# Shaping a helical minibinder against a Streptomyces death-on-curing toxin

A tryptophan sits at the edge of a hydrophobic helical surface on this target, a Streptomyces toxin of the death-on-curing family from a type II toxin-antitoxin system. All structures and binding effects described here are computed, not measured.

Target sequence: MHRPRARMFGTPAYEDPYEQAAALLHAIATNHPLVDGNKRTAWLAAATFLAVNGIDLADTDQELAYNLVIDVAAGHETEIARIAGRLRSL

Starting binder, 89 residues: EEEFDFDEEISEEEDEEVNEQASIIAEEFRKIAGKNFRKIKERSKESEEELLRRVISILRSMRGYDKYKKLPPKYKRLFIVLLKKIRSQ

This is the structural model for those sequences.
Amino acid sequence: MHRPRARMFGTPAYEDPYEQAAALLHAIATNHPLVDGNKRTAWLAAATFLAVNGIDLADTDQELAYNLVIDVAAGHETEIARIAGRLRSL
Amino acid sequence: EEEFDFDEEISEEEDEEVNEQASIIAEEFRKIAGKNFRKIKERSKESEEELLRRVISILRSMRGYDKYKKLPPKYKRLFIVLLKKIRSQ
Repeated sequence: MHRPRARMFGTPAYEDPYEQAAALLHAIATNHPLVDGNKRTAWLAAATFLAVNGIDLADTDQELAYNLVIDVAAGHETEIARIAGRLRSL
Repeated sequence: EEEFDFDEEISEEEDEEVNEQASIIAEEFRKIAGKNFRKIKERSKESEEELLRRVISILRSMRGYDKYKKLPPKYKRLFIVLLKKIRSQ
């Protein structure tokens, strides 16, 4: 492997708060076993992360949020950039 | 109409689980936030009640979340312990 990019040499993997929250949601939601408490814990972590980053989700589409959490927990959504995009669309 | 039982006691086993989960989440916060962690730490010192209200409101409104049961008090405890761990880092 060459030394191709600054991103590979110590740039933080994510600087966008939505990508960071997506990485957090994924990490917690997939940290088994898959139970209802795990989904709520994953969302609590991601939502808290966004809130402390000044991103207010108070008027978000709750069905879209729920479906995102379910998809991530079930392994149907695994790409951080795509999860971040869905978080932005809330 | 729906009641949150924020004052309901949790078991010793749940309390230990909450503390462990909060530690794991706080560590992930730090790793993922990287350079932004100091900003996150500062913002976490803002009104705890305001932050909690927003986070809990979202949890209460998730579709398929038990309409006939209260949000378990362990989630309030988890949020509070999580903020404490973020602030102490």

The binder's first two helices cover target Leu24 and Phe49, its third runs past Thr48 and Trp43, and its fourth reaches Arg40 and Leu44. Each mutant is compared with the reference, meaning the best design so far. Substitutions always refer to the binder.

## The surfaces around target Trp43 and Phe49

I40K and M62Q replace an isoleucine resting on target Phe49 and Val52 and a methionine lying against target Trp43, Tyr66 and Val69. The mutant comes out far behind in the prediction. The lysine finds no lasting partner, and the glutamine keeps only Trp43. Losing hydrophobic cover at both sites is the likely cause, though their shares cannot be separated.

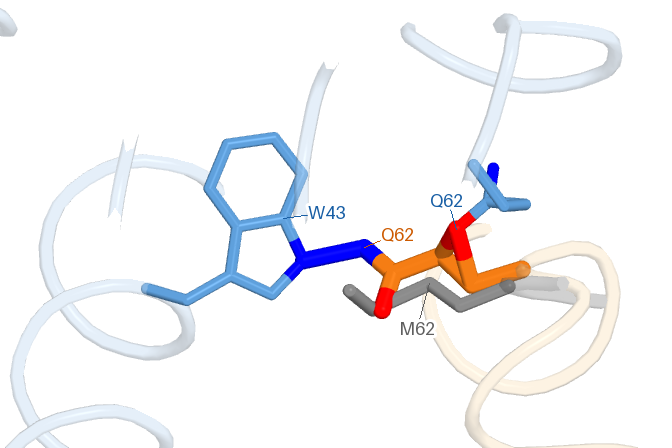
M62Q near target Trp43 and Gln62, with the old binder laid onto the new pose, the old side chain gray, the new one orange and target residues blue. Throughout, dashed lines are the polar contacts of just the one model drawn; the text goes by what most predictions agree on, which may be fewer bonds.

The next mutant combines I32S, A33P and D66E. Binder Ile32 touches target Gln20, Ala23 and Leu24, Ala33 touches target Phe49, and Asp66 has no stable contact. The modelled interface deteriorates sharply, and no reliable binding pose emerges. Serine removes nonpolar surface and proline can disrupt a helix, so either could be responsible.

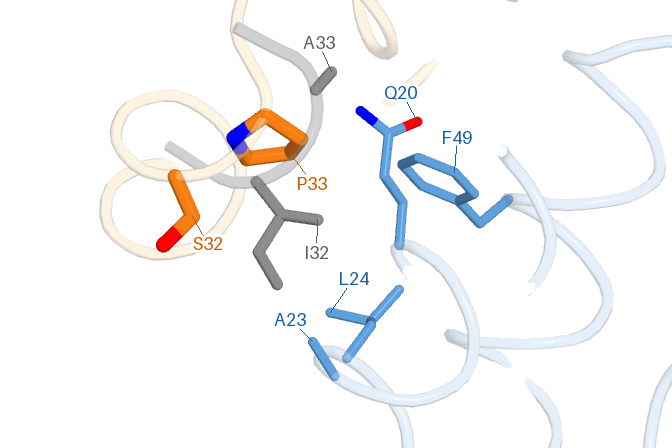
I32S and A33P laid onto the earlier pose, beside target Gln20, Ala23, Leu24 and Phe49.

In helix 3, I58T alters a residue against target Trp43 and Leu57, while S61R alters one against target Gln62. This is a better predicted binder, and it becomes the reference. The threonine keeps both neighbours and adds a hydrogen bond to Trp43, while the arginine reaches the backbone of target Ala58. This edge of the site seems to suit side chains that combine packing with hydrogen bonding.

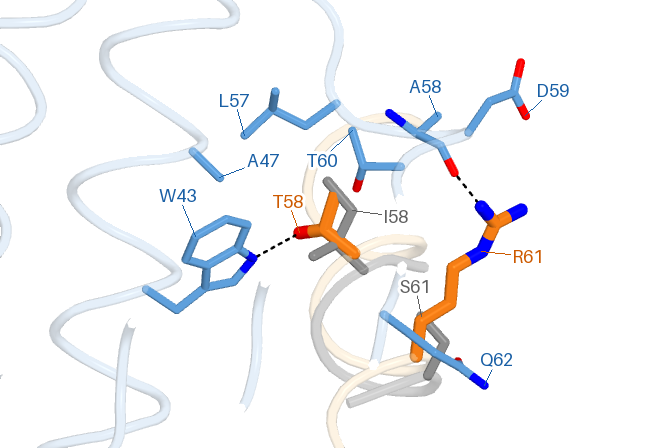
I58T and S61R among target Trp43, Leu57, Ala58 and Gln62.

N36F replaces an asparagine that only grazes target Glu15 and Gln20, and L78M replaces a leucine on target Leu44. The predicted effect is strongly negative. The binder cannot be placed with confidence, so there are no new contacts to explain the result. A bulky ring may fit poorly beside those polar residues.

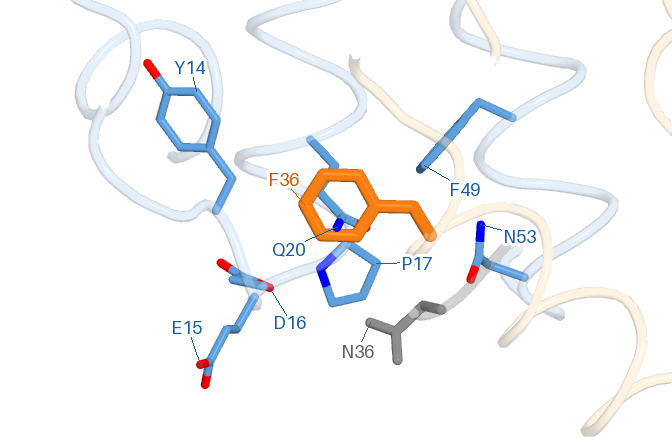
N36F laid onto the earlier pose, near target Glu15, Gln20 and Phe49.

I32L changes the branching next to target Gln20, Ala23 and Leu24, while V55A trims a side chain on target Ala47 and Thr48. The pair is far inferior by the score. The leucine retains a backbone hydrogen bond to Gln20 but stops packing against it, and the alanine only skims the surface. Binder Leu51 and Thr58 also lose contacts, suggesting that helix 3 sits less snugly.

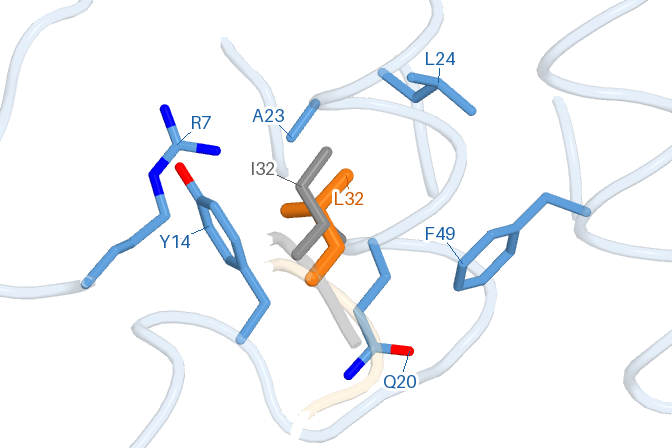
I32L with target Gln20, Ala23, Leu24 and Phe49.

I32V shortens that same isoleucine, and R63F replaces an arginine now lying against target Tyr66. The modelled interface improves, and both substitutions are carried forward. The valine keeps the old packing partners and adds target Phe49, while the phenylalanine contacts target Lys39, Arg40 and Tyr66. A neutral ring plausibly suits the aliphatic stems of those basic residues better than another positive charge, although either substitution could supply the gain.

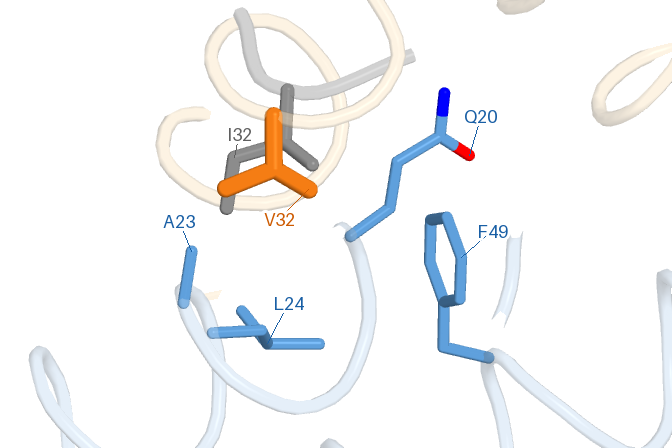
I32V surrounded by target Gln20, Ala23, Leu24 and Phe49.

V32T puts a hydroxyl into the valine's patch around target Leu24, and T58L removes the hydroxyl bonded to target Trp43. The result is a poorer predicted binder. Binder Thr32 loses target Ala23 and Leu24, and binder Leu58 holds only target Leu57. Polarity has probably been added where it is unhelpful and removed where it had a partner.

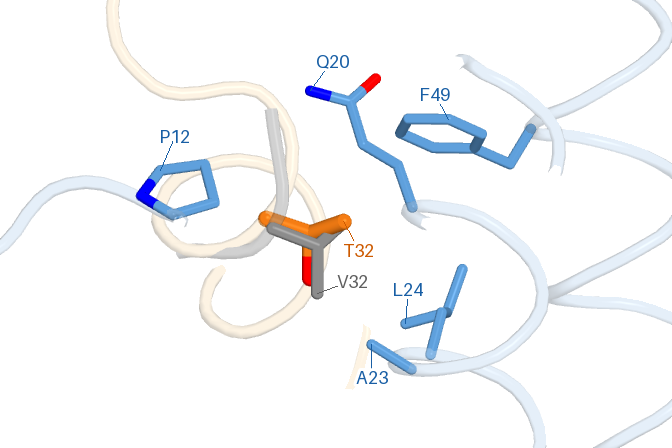
V32T beside target Gln20, Ala23, Leu24 and Phe49.

F29L removes a ring spanning target Leu24, Thr48 and Phe49, and R61T shortens the arginine bonded to the backbone of target Ala58. Together they come out behind in the prediction. The leucine reaches only Phe49, which binder Val32 and Ala33 no longer touch, and the threonine keeps target Gln62 without the backbone bond. Both replacements may simply be too short.

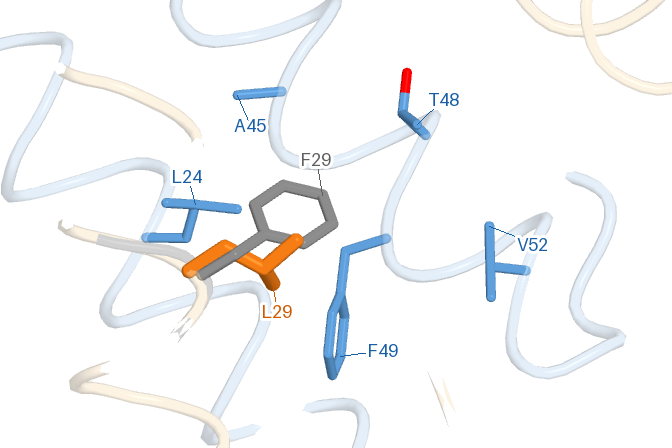
F29L facing target Leu24, Ala45, Thr48 and Phe49.

## The central patch and its borders

Q21H changes a contact with target Val35, while Y75F takes the hydroxyl off a ring lying on target Arg40 and Leu44. The prediction is essentially unchanged, so the reference stays. The histidine shifts to target Leu34, and the phenylalanine keeps both partners, suggesting that the hydroxyl contributes little.

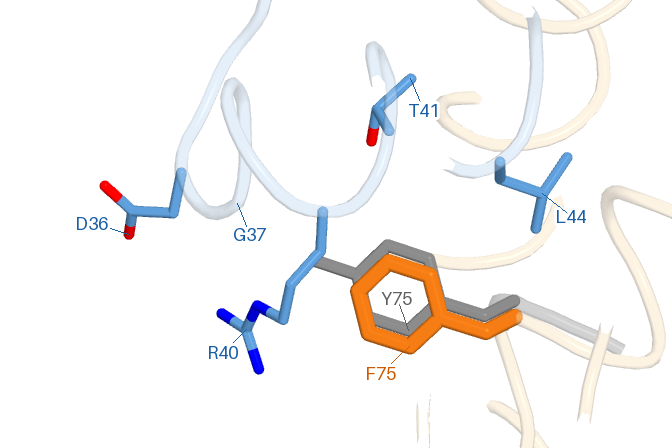
Y75F next to target Arg40 and Leu44.

In helix 2, I40A cuts back the isoleucine on target Phe49 and Val52, and R43M replaces an arginine touching target Asn53. Here the modelled interface deteriorates severely. The alanine hardly reaches the target, the methionine has no persistent contact, and binder Val32 loses target Leu24 and Phe49. As with I40K, this points to a need for hydrophobic bulk at position 40, though neither mutant isolates it.

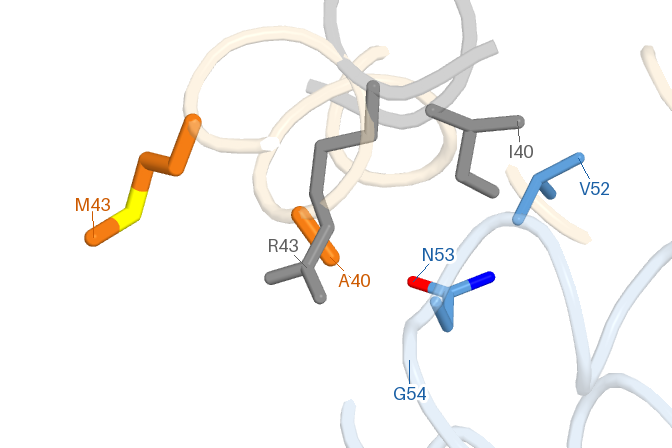
I40A and R43M near target Val52, Asn53 and Gly54, with the old binder laid onto the new pose.

E28Y replaces a glutamate lying along target Leu24, Ala27 and Ile28, and K74D reverses a charge paired with target Asp36. The predicted effect is negative. The tyrosine adds target Pro33, but the salt bridge disappears, as does the bond from binder Arg61 to the target backbone. Placing an acid near Asp36 may outweigh the extra packing.

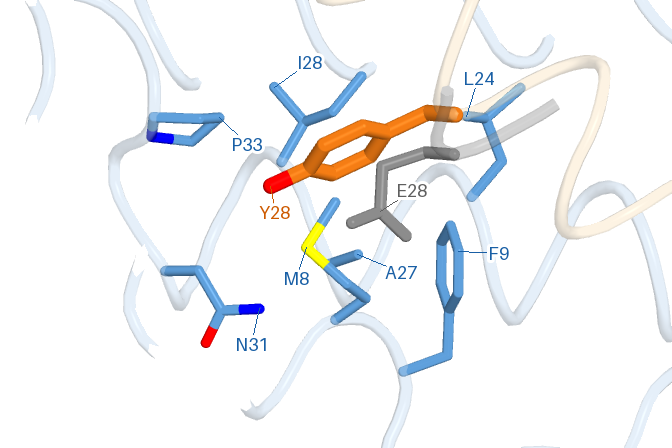
E28Y alongside target Leu24, Ala27, Ile28 and Pro33.

F29N, A33P and R43K alter the ring on target Leu24, Thr48 and Phe49, the alanine on Phe49, and the arginine on target Asn53. This is a much poorer predicted binder, with no dependable pose. Both mutants containing A33P behave this way, but each also removes a large hydrophobic side chain, so proline cannot take all the blame.

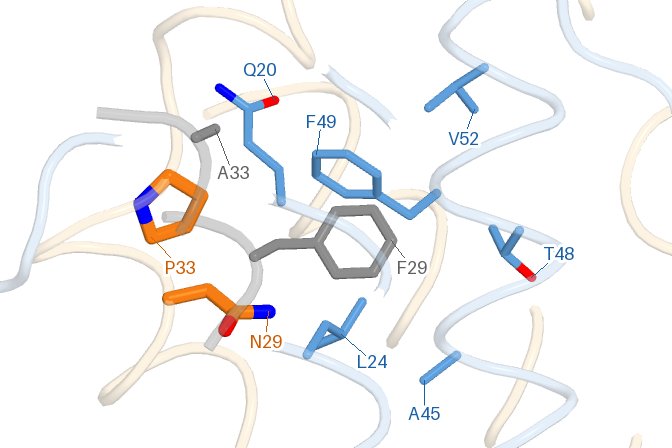
F29N and A33P laid onto the earlier pose, near target Leu24, Thr48 and Phe49.

## The target's acidic loops and the binder's periphery

E17R, E50V and S57R change residues that have no regular contact with the target. The mutant is superior by the score and becomes the reference with all three. Binder Arg17 forms a salt bridge with target Asp36, and binder Arg57 and the existing Arg54 both pair with target Asp59. Binder Val50 still has no steady partner. Charge complementarity with the loops is the likeliest explanation.

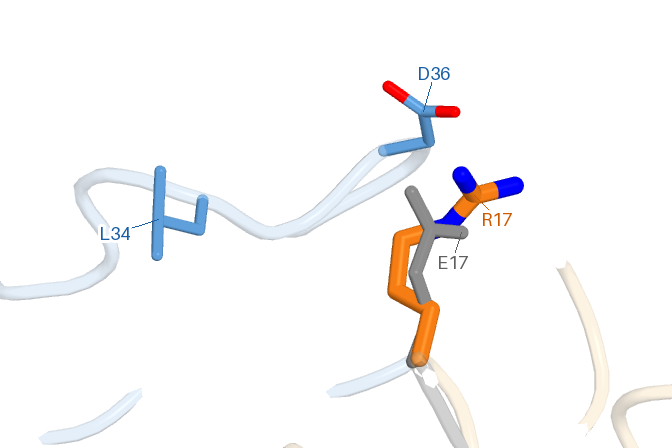
E17R near target Leu34 and Asp36.

R17M, R43E and R61H replace arginines that respectively meet target Asp36, Val52 and the backbone of Ala58 and Thr60. This combination comes out behind in the prediction. The methionine loses Asp36, the glutamate only brushes Val52, and the histidine keeps just target Gln62. Binder Arg54 also leaves target Asp59, consistent with a weakened polar network.

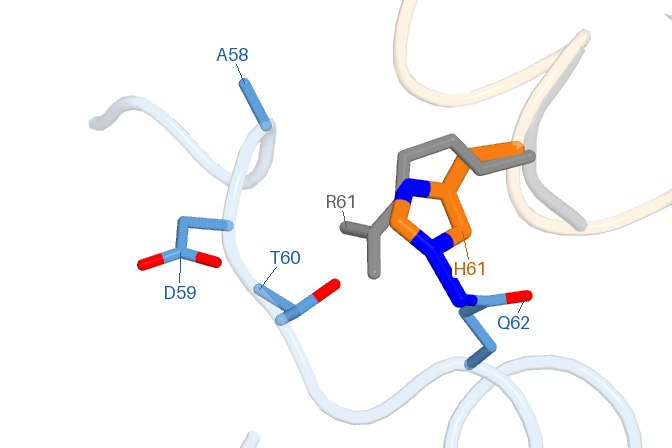
R61H beside target Ala58, Asp59, Thr60 and Gln62.

R43E appears again with V55I, at the valine on target Ala47 and Thr48, and T58I, at the threonine now hydrogen-bonded to target Trp43 and Gln62. The predicted effect is large and negative. Both isoleucines gain packing, but those hydrogen bonds vanish, along with the bridge from binder Arg54 to target Asp59. Extra bulk may displace helix 3 from its polar partners.

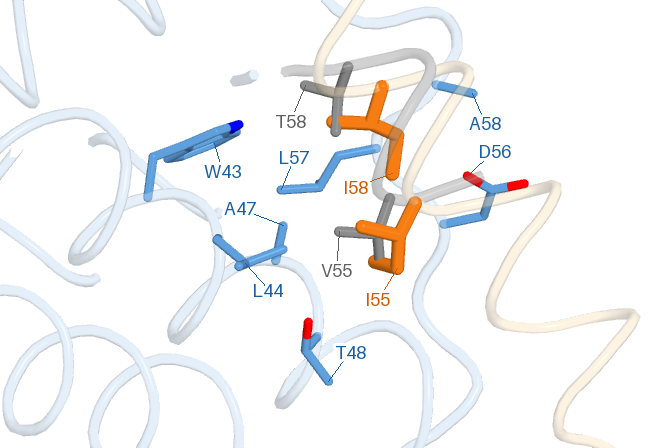
T58I and V55I against target Trp43, Leu44, Ala47, Thr48 and Leu57.

G64A and L71I alter binder loop residues that make no sustained target contact. The mutant is inferior by the score. Neither new side chain engages the target, yet binder Arg54 trades its salt bridges with target Asp56 and Asp59 for contact with target Ala51. Local contacts do not explain this, though a change in loop shape might.

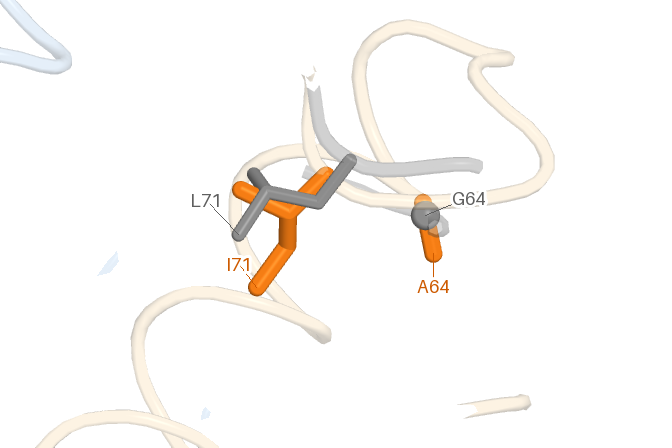
G64A and L71I, with no target residue close enough to be drawn.

R17K changes the partner of target Asp36, I24H a residue grazing target Ile28 and His32, and K35H one without a steady contact. They come out level in the prediction and are not kept. The lysine loses the salt bridge, binder His24 stays marginal, and binder His35 gains a hydrogen bond to target Glu15. The loss and gain may cancel.

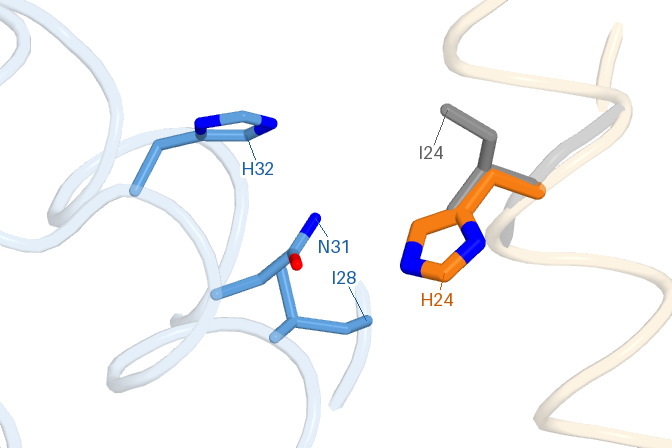
I24H near target Ile28, Asn31 and His32.

K39R swaps a lysine with no lasting target partner, while F79L replaces a ring on target Thr48. The predicted effect is neutral, leaving the reference in place. The arginine remains unengaged, and the leucine touches target Leu44 and Thr48, so an aliphatic side chain appears sufficient there.

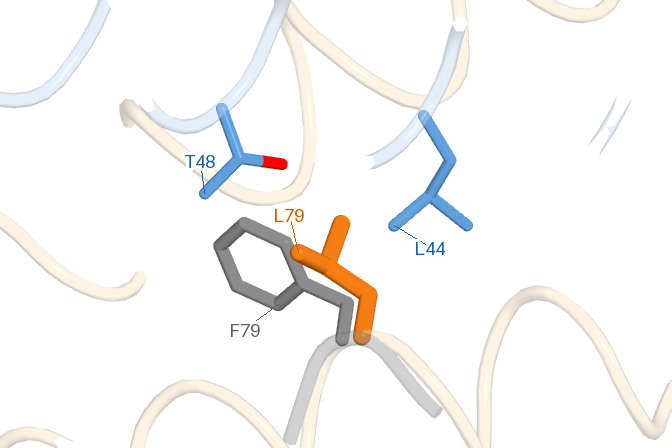
F79L beside target Leu44 and Thr48.

## The interface as a whole

The best design carries E17R, I32V, E50V, S57R, I58T, S61R and R63F. It is a far better predicted binder than the starting design, and its interface is modelled with confidence.

Final sequence: EEEFDFDEEISEEEDERVNEQASIIAEEFRKVAGKNFRKIKERSKESEEVLLRRVIRTLRRMFGYDKYKKLPPKYKRLFIVLLKKIRSQ

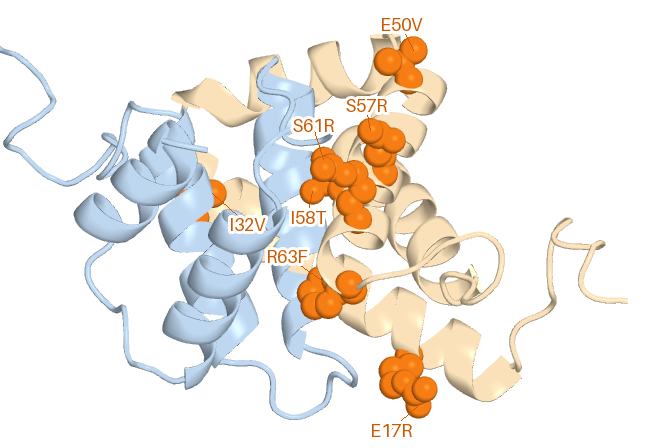
The final complex, with the target pale blue, the binder pale orange and side chains that differ from the start shown as orange spheres.

The predictions favor a closely fitted hydrophobic centre, although individual roles are inferred because every mutant combines substitutions. Binder Phe29, Val32, Ala33 and Ile40 gather around target Phe49, and Val55 fits against target Ala47 and Thr48. Binder Met62 and Phe63 cover the region around target Trp43 and Tyr66. Binder positions 75 and 79 appear to tolerate phenylalanine and leucine, respectively.

Around that centre, the predictions favor polar groups with specific partners: a small hydroxyl-bearing residue at binder position 58 for target Trp43 and Gln62, a long hydrogen-bond donor at 61 for the target backbone, and arginines at 17, 54 and 57 for the acidic loops. They argue against shrinking the central side chains too far or making them polar, changing the size of binder Val55, or putting a larger hydrophobe at 58. Proline at 33, a bulky ring at 36, an acid at 74 and changes to the binder's loop at 64 and 71 also warrant caution.